The target was the S-adenosyl-L-methionine hydrolase-like protein from Eracentumvirus.

Target sequence: MIAQTIKKAKYTVIASASRSNLTEAANIDRHIDAGFTLSALGYDRHVDVKGFYRETQADFASVELSRAIPVHTLNEVQQLATMYCGAFEQDCILAINNQTGDVWLVNLEGELFAKLGKWTLHTKKDASWNAYTYDGAFYYTAE

Starting minibinder sequence: MERLRRELERIIEELRRLLPDIEEIFVRITPRGVSIVVILPNYWILIRMDRDFRISIFILRRR

Folding the sequences together gives this model.
Amino acid sequence: MIAQTIKKAKYTVIASASRSNLTEAANIDRHIDAGFTLSALGYDRHVDVKGFYRETQADFASVELSRAIPVHTLNEVQQLATMYCGAFEQDCILAINNQTGDVWLVNLEGELFAKLGKWTLHTKKDASWNAYTYDGAFYYTAE
Amino acid sequence: MERLRRELERIIEELRRLLPDIEEIFVRITPRGVSIVVILPNYWILIRMDRDFRISIFILRRR
Repeated sequence: MIAQTIKKAKYTVIASASRSNLTEAANIDRHIDAGFTLSALGYDRHVDVKGFYRETQADFASVELSRAIPVHTLNEVQQLATMYCGAFEQDCILAINNQTGDVWLVNLEGELFAKLGKWTLHTKKDASWNAYTYDGAFYYTAE
Repeated sequence: MERLRRELERIIEELRRLLPDIEEIFVRITPRGVSIVVILPNYWILIRMDRDFRISIFILRRR
């Protein structure tokens, strides 16, 4: 669970290696390859999660394999942003300041370029949400 | 598989020759291809090679 993972870390990164234009099998392989890369770079602790995102015009939501990765420094957040945005061609990653609850988007350059709100835990899914993270037990939004 | 292993061995030999300060090399081999992570004092190199032997390289500055 994300809540147990983040208790001792200053930041939590939420990131996916998935690309919407790829097959499920290809995205599973990218997810595994991202895990291998994290381990090689010394990021040993992480939790598999699912990202849920609905485009404004879409009737259905995209579900993507993601990870919650606890880190202790802003430099580590920026390294993970460069890894995911560069090597796995993502537009951005999420960074959560665990002390304030602030949720940021972070780009390839490591820039915290957009504040999304406060990281908020829910026990039940709300049909109105356009984006959330699911860790197998709880739902999380940036409000 | 045998051709993929030979190409992997060549890549590793070339990396060590070109970059004598390599600290570590991590390799993952799958049916879809090969992933290599090269650790140097100041940066990381991520290398992927697919089954058609197409190579992509990404370099990360260590922080």

Nothing here was measured in the laboratory; every structure and every effect on binding is a computational prediction.

## Variant 1: W44F

We began on the binder's third strand, where W44 lay against the target's L41 and Q79, and substituted phenylalanine. In silico, W44F raised affinity for the target, making this variant the incumbent, our best design so far. The smaller ring kept the same partners, so the contacts did not explain the gain.

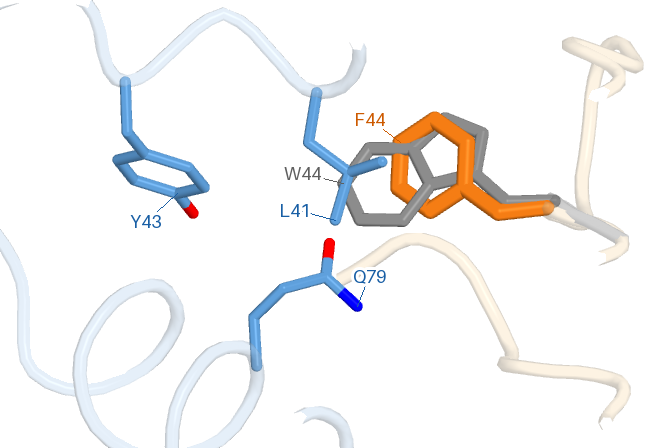
W44F beside target L41, Y43 and Q79, with the old side chain gray, the new one orange and target residues blue. Dashes in these pictures mark polar contacts in a single prediction; only those that persist from model to model count as bonds in the text.

## Variant 2: E24R and R63N

The binder's E24, on the first strand, had no lasting target contact, while its terminal R63 touched target N75, Q78 and Q79, with a backbone hydrogen bond to Q79. Adding E24R and R63N was predicted to make binding tighter, and both were kept. R24 still had no regular partner, N63 only grazed N75, and the binder's R28 settled against target D33. Neither substitution could be credited alone.

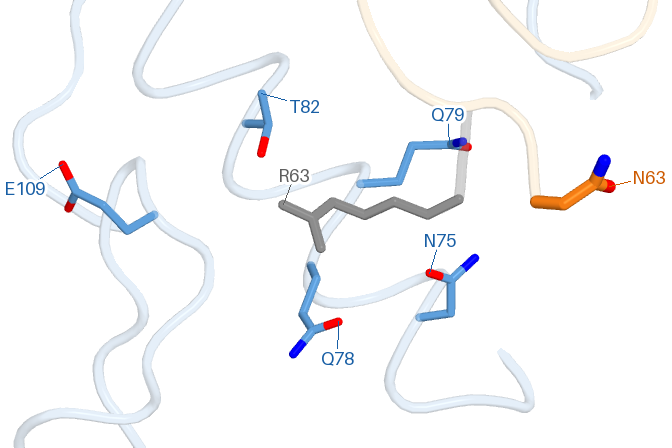
R63N near target N75, Q78 and Q79.

## Variant 3: F58W

On the binder's fourth strand, F58 rested on target T82 and G86. With F58W introduced, predicted affinity fell, and the incumbent stayed. The larger ring kept G86 and reached A87 and L108, but left T82. A wider reach did not by itself mean a better fit.

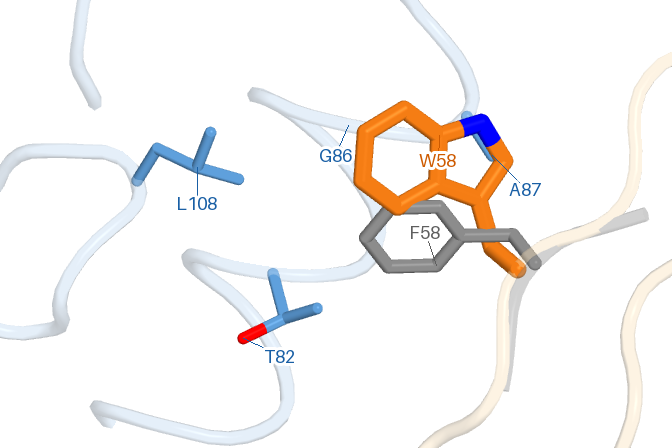
F58W among target T82, G86, A87 and L108.

## Variant 4: R32F

The binder's loop residue R32 lay against target A26 and D29. In silico, R32F raised affinity, giving a new incumbent. The phenylalanine kept those neighbors and added target A25. Arginine had formed no salt bridge here, and a flat, nonpolar ring probably made a better cover for the small alanines.

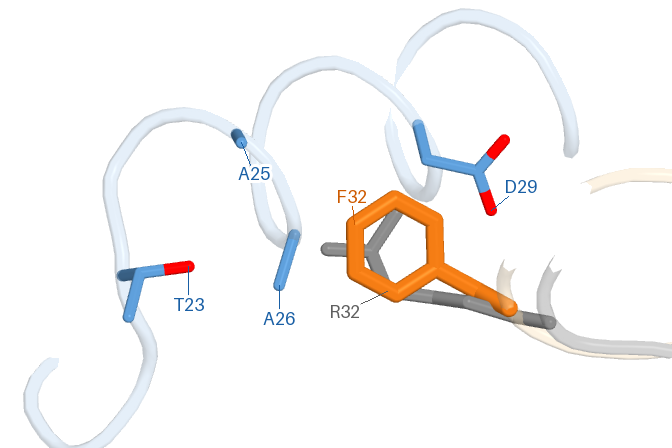
R32F near target A25, A26 and D29.

## Variant 5: R28E

R28, on the binder's first strand, formed salt bridges with target D29 and D33 and leaned on target I32 and F36. Adding R28E was predicted to make binding far weaker, and it was dropped. No reliable bound arrangement emerged, so there were no new contacts to read. A negative charge facing these aspartates had presumably turned attraction into repulsion.

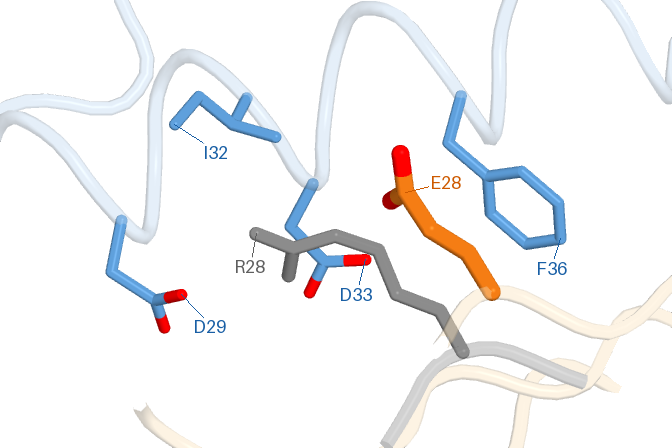
R28E with target D29, I32, D33 and F36.

## Variant 6: R48E

On the binder's third strand, R48 formed a salt bridge with target D33, hydrogen-bonded to the backbone of target A87 and touched F88, though it sat near the target's like-charged R30. With R48E introduced, predicted affinity fell sharply, and the incumbent stood. Again the binder could not be placed with confidence. Any attraction to R30 was apparently outweighed by losing the salt bridge and putting an acid beside D33.

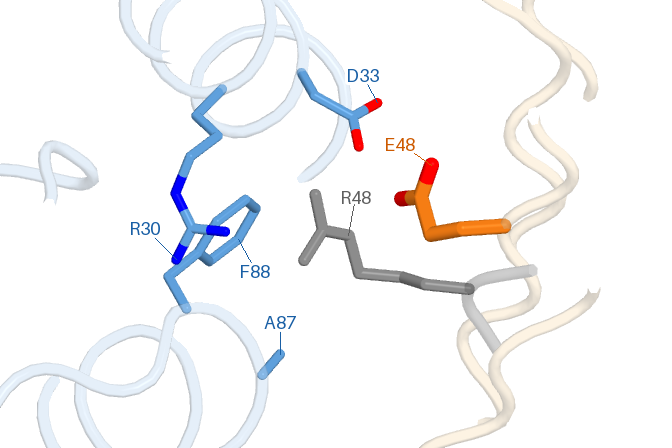
R48E with target R30, D33, A87 and F88.

## Variant 7: F32R and F44Y

The binder's F32 covered target A25, A26 and D29, and its F44 touched target L41 and Q79. In silico, F32R with F44Y lowered affinity, and neither was kept. R32 lost A26, and Y44 lost Q79. Undoing the earlier gain at position 32 probably contributed, which left the effect of tyrosine's extra hydroxyl uncertain.

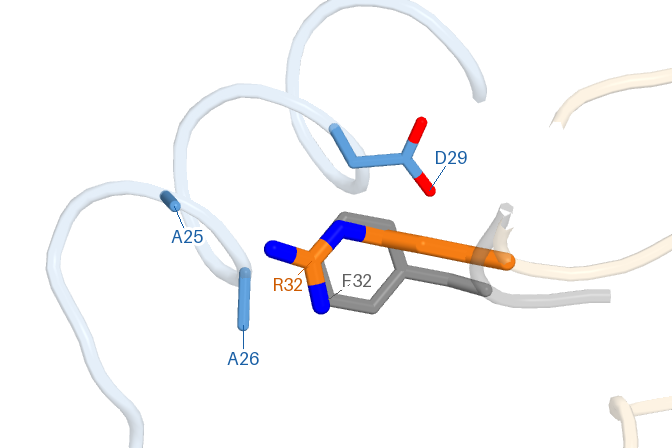
F32R near target A25, A26 and D29.

## Variant 8: T30S and F58W

T30, on the binder's first strand, only brushed target D29, while F58 now rested on target G86 and A87. Adding T30S and F58W was predicted to make binding tighter, and the pair joined the incumbent. S30 hydrogen-bonded to D29, and W58 again extended to target L108. The binder's R48 also moved against A87, and its L60 against target Q79.

Since F58W had fared worse alone, the serine's hydrogen bond was a plausible source of the gain. But T30S was never tried alone, and the binder had meanwhile acquired F32, so the credit could not be assigned.

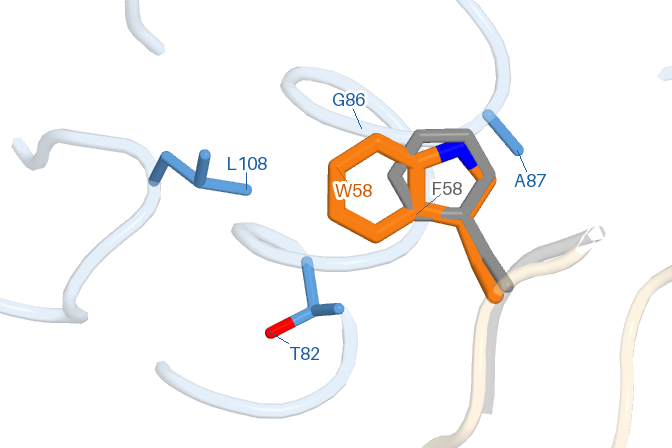
F58W with target T82, G86, A87 and L108.

## Variant 9: S30K and R48M

This variant changed the binder's S30, hydrogen-bonded to target D29, and its R48, which engaged target D33, A87 and F88. With S30K and R48M introduced, predicted affinity fell steeply, and both were discarded.

K30 formed salt bridges with D29 and D33, whereas M48 touched D33 and F88 without arginine's salt bridge or hydrogen bond. The binder's F32 slipped off target A25 and A26, and its R28 lay less closely against D33, although its V37 gained target F36. The new salt bridges did not offset the losses, but either substitution could have been responsible.

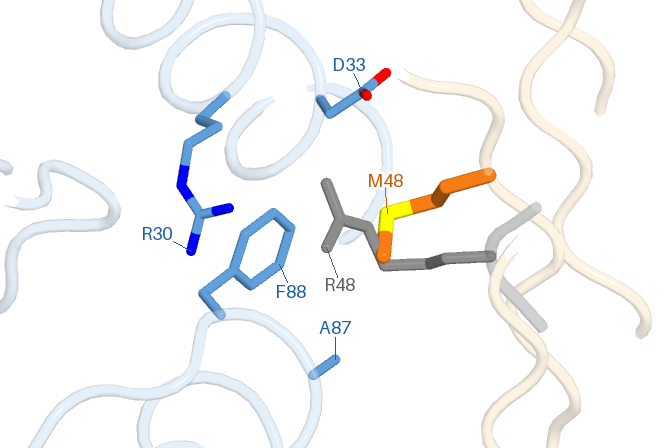
R48M with target R30, D33, A87 and F88.

## Variant 10: R48K

Next, lysine replaced the binder's R48, the partner of target D33, A87 and F88. In silico, R48K left affinity about the same, and the incumbent kept its arginine. Lysine preserved the salt bridge with D33 and still touched A87, but gave up the backbone hydrogen bond and F88, and was no longer close to target R30. This suggested that a positive charge reaching D33 mattered most here.

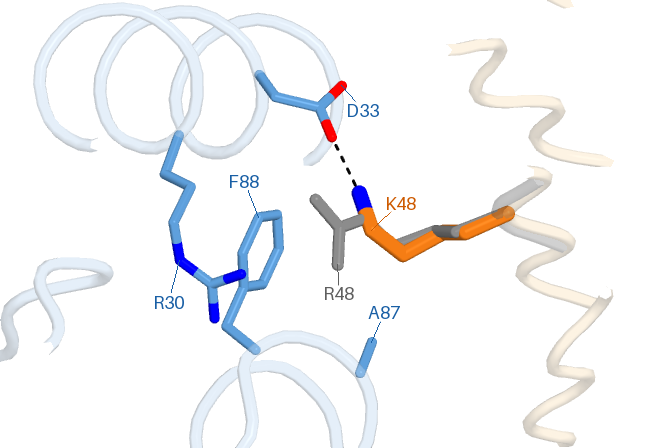
R48K with target R30, D33, A87 and F88.

## Variant 11: R28Q

The binder's R28, paired with target D29 and D33 and lying along I32 and F36, became glutamine, which is polar but neutral. Adding R28Q was predicted to make binding much weaker, and it was rejected. Q28 retained only F36, and a new backbone hydrogen bond from binder N63 to target N75 did not compensate. Since removing the charge and reversing it were both costly, the salt bridges were probably central.

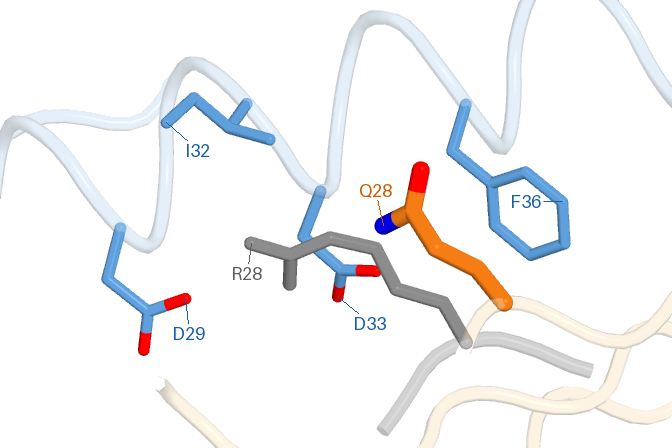
R28Q with target D29, I32, D33 and F36.

## Variant 12: F44W

The binder's F44, against target L41 and Q79, went back to tryptophan. With F44W introduced, predicted affinity held roughly steady, and F44 remained. Tryptophan kept both partners and added target Y43. Phenylalanine's earlier advantage did not recur, so the preference between these rings seemed to depend on the rest of the binder.

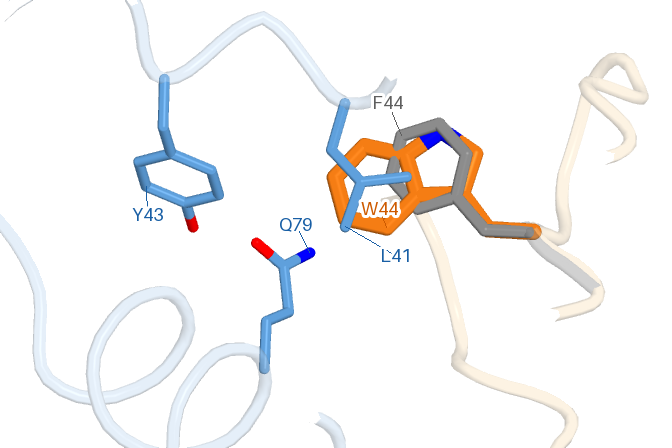
F44W beside target L41, Y43 and Q79.

## Variant 13: I39V

I39, on the binder's second strand, made only glancing contact with target A40. In silico, I39V did not appreciably alter affinity, and it was not adopted. The shorter valine had no consistent target contact, and binder F44 lost touch with target Q79. Neither contact appeared to carry much weight in this setting.

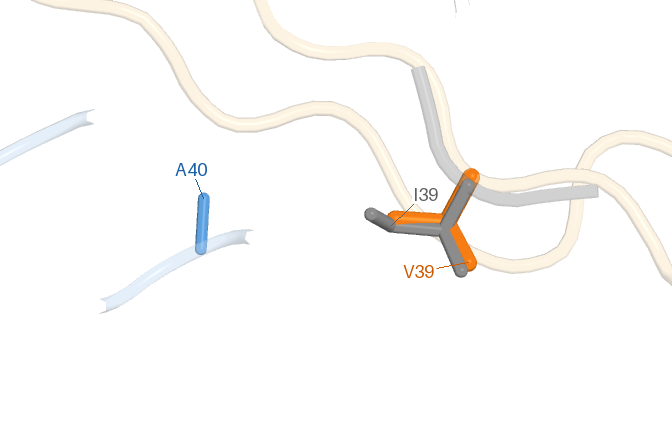
I39V near target A40.

## Variant 14: R48S

Serine was then tried in place of the binder's R48, which spanned target D33, A87 and F88. Adding R48S was predicted to make binding weaker, so the incumbent stayed. S48 made no sustained contact with the target. Short and uncharged, it presumably could not supply the link to D33 that lysine had preserved.

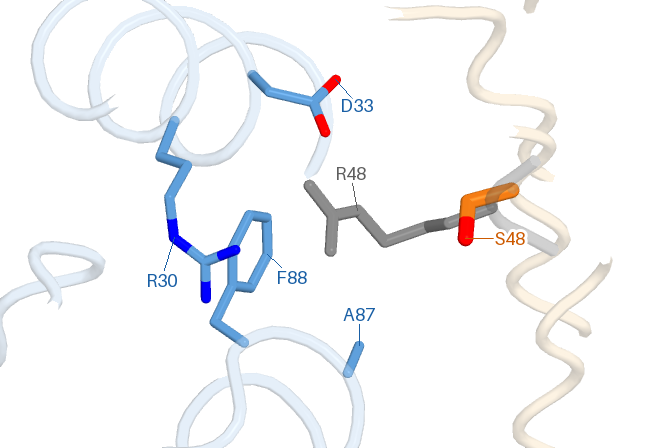
R48S with target R30, D33, A87 and F88.

## Variant 15: R48V

The same binder arginine, with its salt bridge to target D33 and contacts at A87 and F88, became valine. With R48V introduced, predicted affinity fell heavily, and the substitution was dropped. The model found no dependable placement for the binder. Valine also lacked the charge and reach, and a nonpolar group near D33 may have been harder to accommodate than serine's hydroxyl.

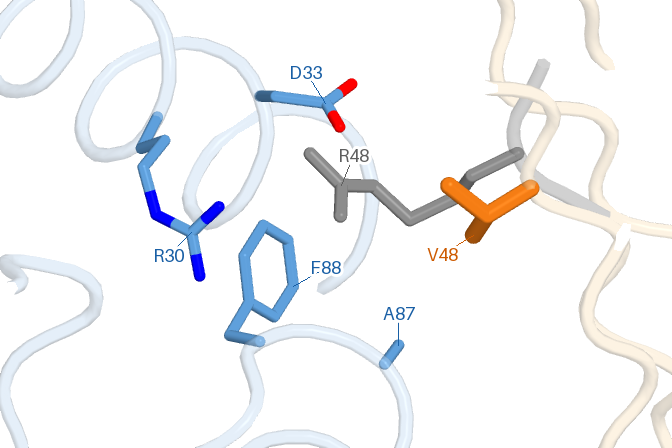
R48V with target R30, D33, A87 and F88.

## Variant 16: L18E

L18 sat in the binder's helix, with no persistent target contact. In silico, L18E raised affinity, and this variant became the incumbent. E18 did not engage the target either, so the contacts offered no explanation. An effect on the binder's own fold or overall charge was possible, but untested.

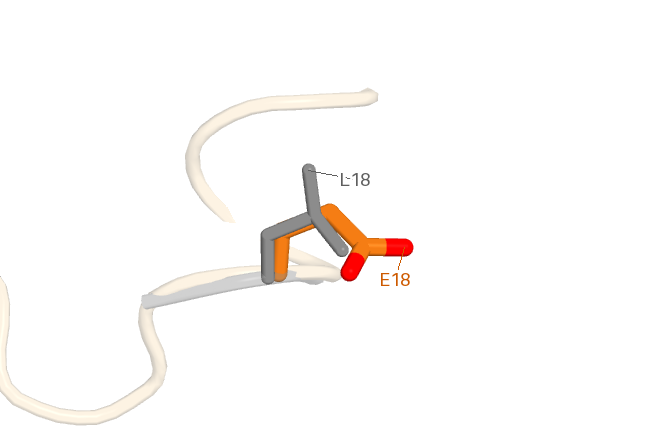
L18E, with no target residue close enough to be drawn.

## Variant 17: S30D

The binder's S30 hydrogen-bonded to target D29. Adding S30D was predicted to make binding far weaker, and serine was retained. The new aspartate sat close to the like-charged D29, while binder R48 lost its hydrogen bond to target A87 and its contact with F88. Repulsion probably disturbed the interface beyond the substituted position.

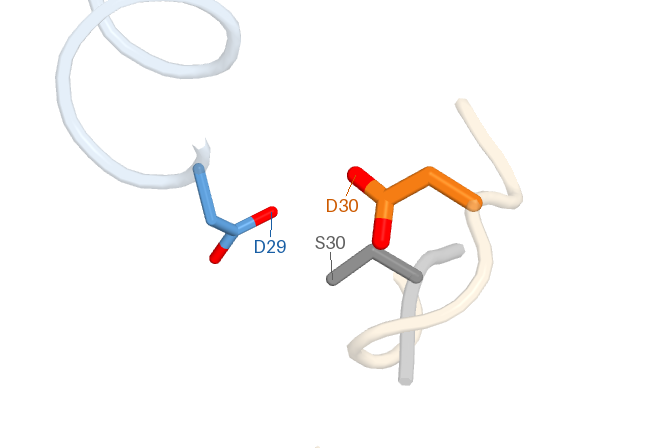
S30D beside target D29.

## Variant 18: V37H

On the binder's second strand, V37 nestled against target T37 and A40. With V37H introduced, predicted affinity fell markedly, and the incumbent was unchanged. Histidine hydrogen-bonded to T37 and touched target F36, but left A40.

Its neighbors rearranged as well. Binder F26 lost A40, S35 lost F36, and F44 exchanged target Q79 for T37 and A40, while binder I39 moved onto A40. The bulkier, polar ring likely disrupted a close fit, at a cost its hydrogen bond could not repay.

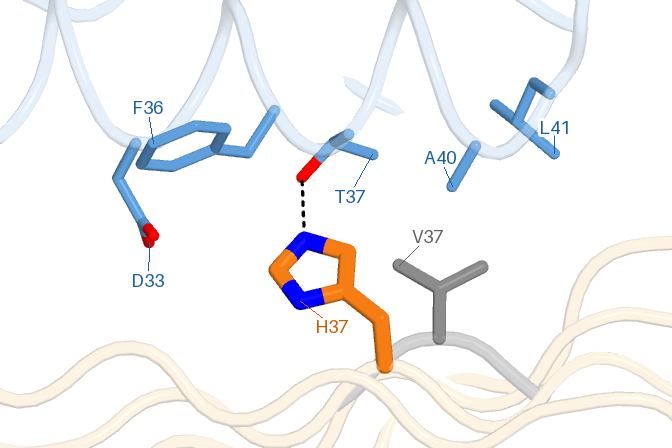
V37H among target F36, T37 and A40.

## The resulting design

The best design overall was variant 16, carrying L18E, E24R, T30S, R32F, W44F, F58W and R63N. It was predicted to bind far better than the starting design, with a confidently modelled interface.

Final sequence: MERLRRELERIIEELRRELPDIERIFVRISPFGVSIVVILPNYFILIRMDRDFRISIWILRRN

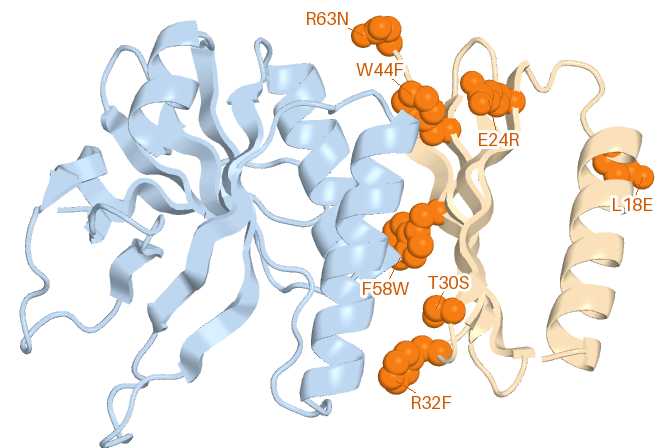
The whole final complex, with the target pale blue, the binder pale orange and side chains that differ from the start as orange spheres.

## What this target wants

Above all, the predictions favored long, positively charged side chains facing the target's D29 and D33. That meant arginine at binder position 28, and arginine or lysine at 48. Beside them, the final design used serines at 30 and 35 to hydrogen-bond to D29 and D33, respectively.

Around this charged center, the predictions favored nonpolar cover: phenylalanine at binder position 32 over target A25 and A26, compact valine at 37 against target T37 and A40, and phenylalanine or tryptophan at 44 against target L41 and Q79. Binder W58 reached target G86, A87 and L108, though it was favored only in combination. The binder's F26 on target F36 and A40, L46 on T37 and M83, and L60 on Q79 and T82 extended the interface, as did a backbone hydrogen bond from binder R61 to Q79, but these positions were never varied.

The predictions argued against acids at binder positions 28, 30 and 48, against neutral replacements for the arginines at 28 and 48, and against histidine at 37. New contacts were no guarantee of tighter predicted binding, especially when they came at the expense of those already in place.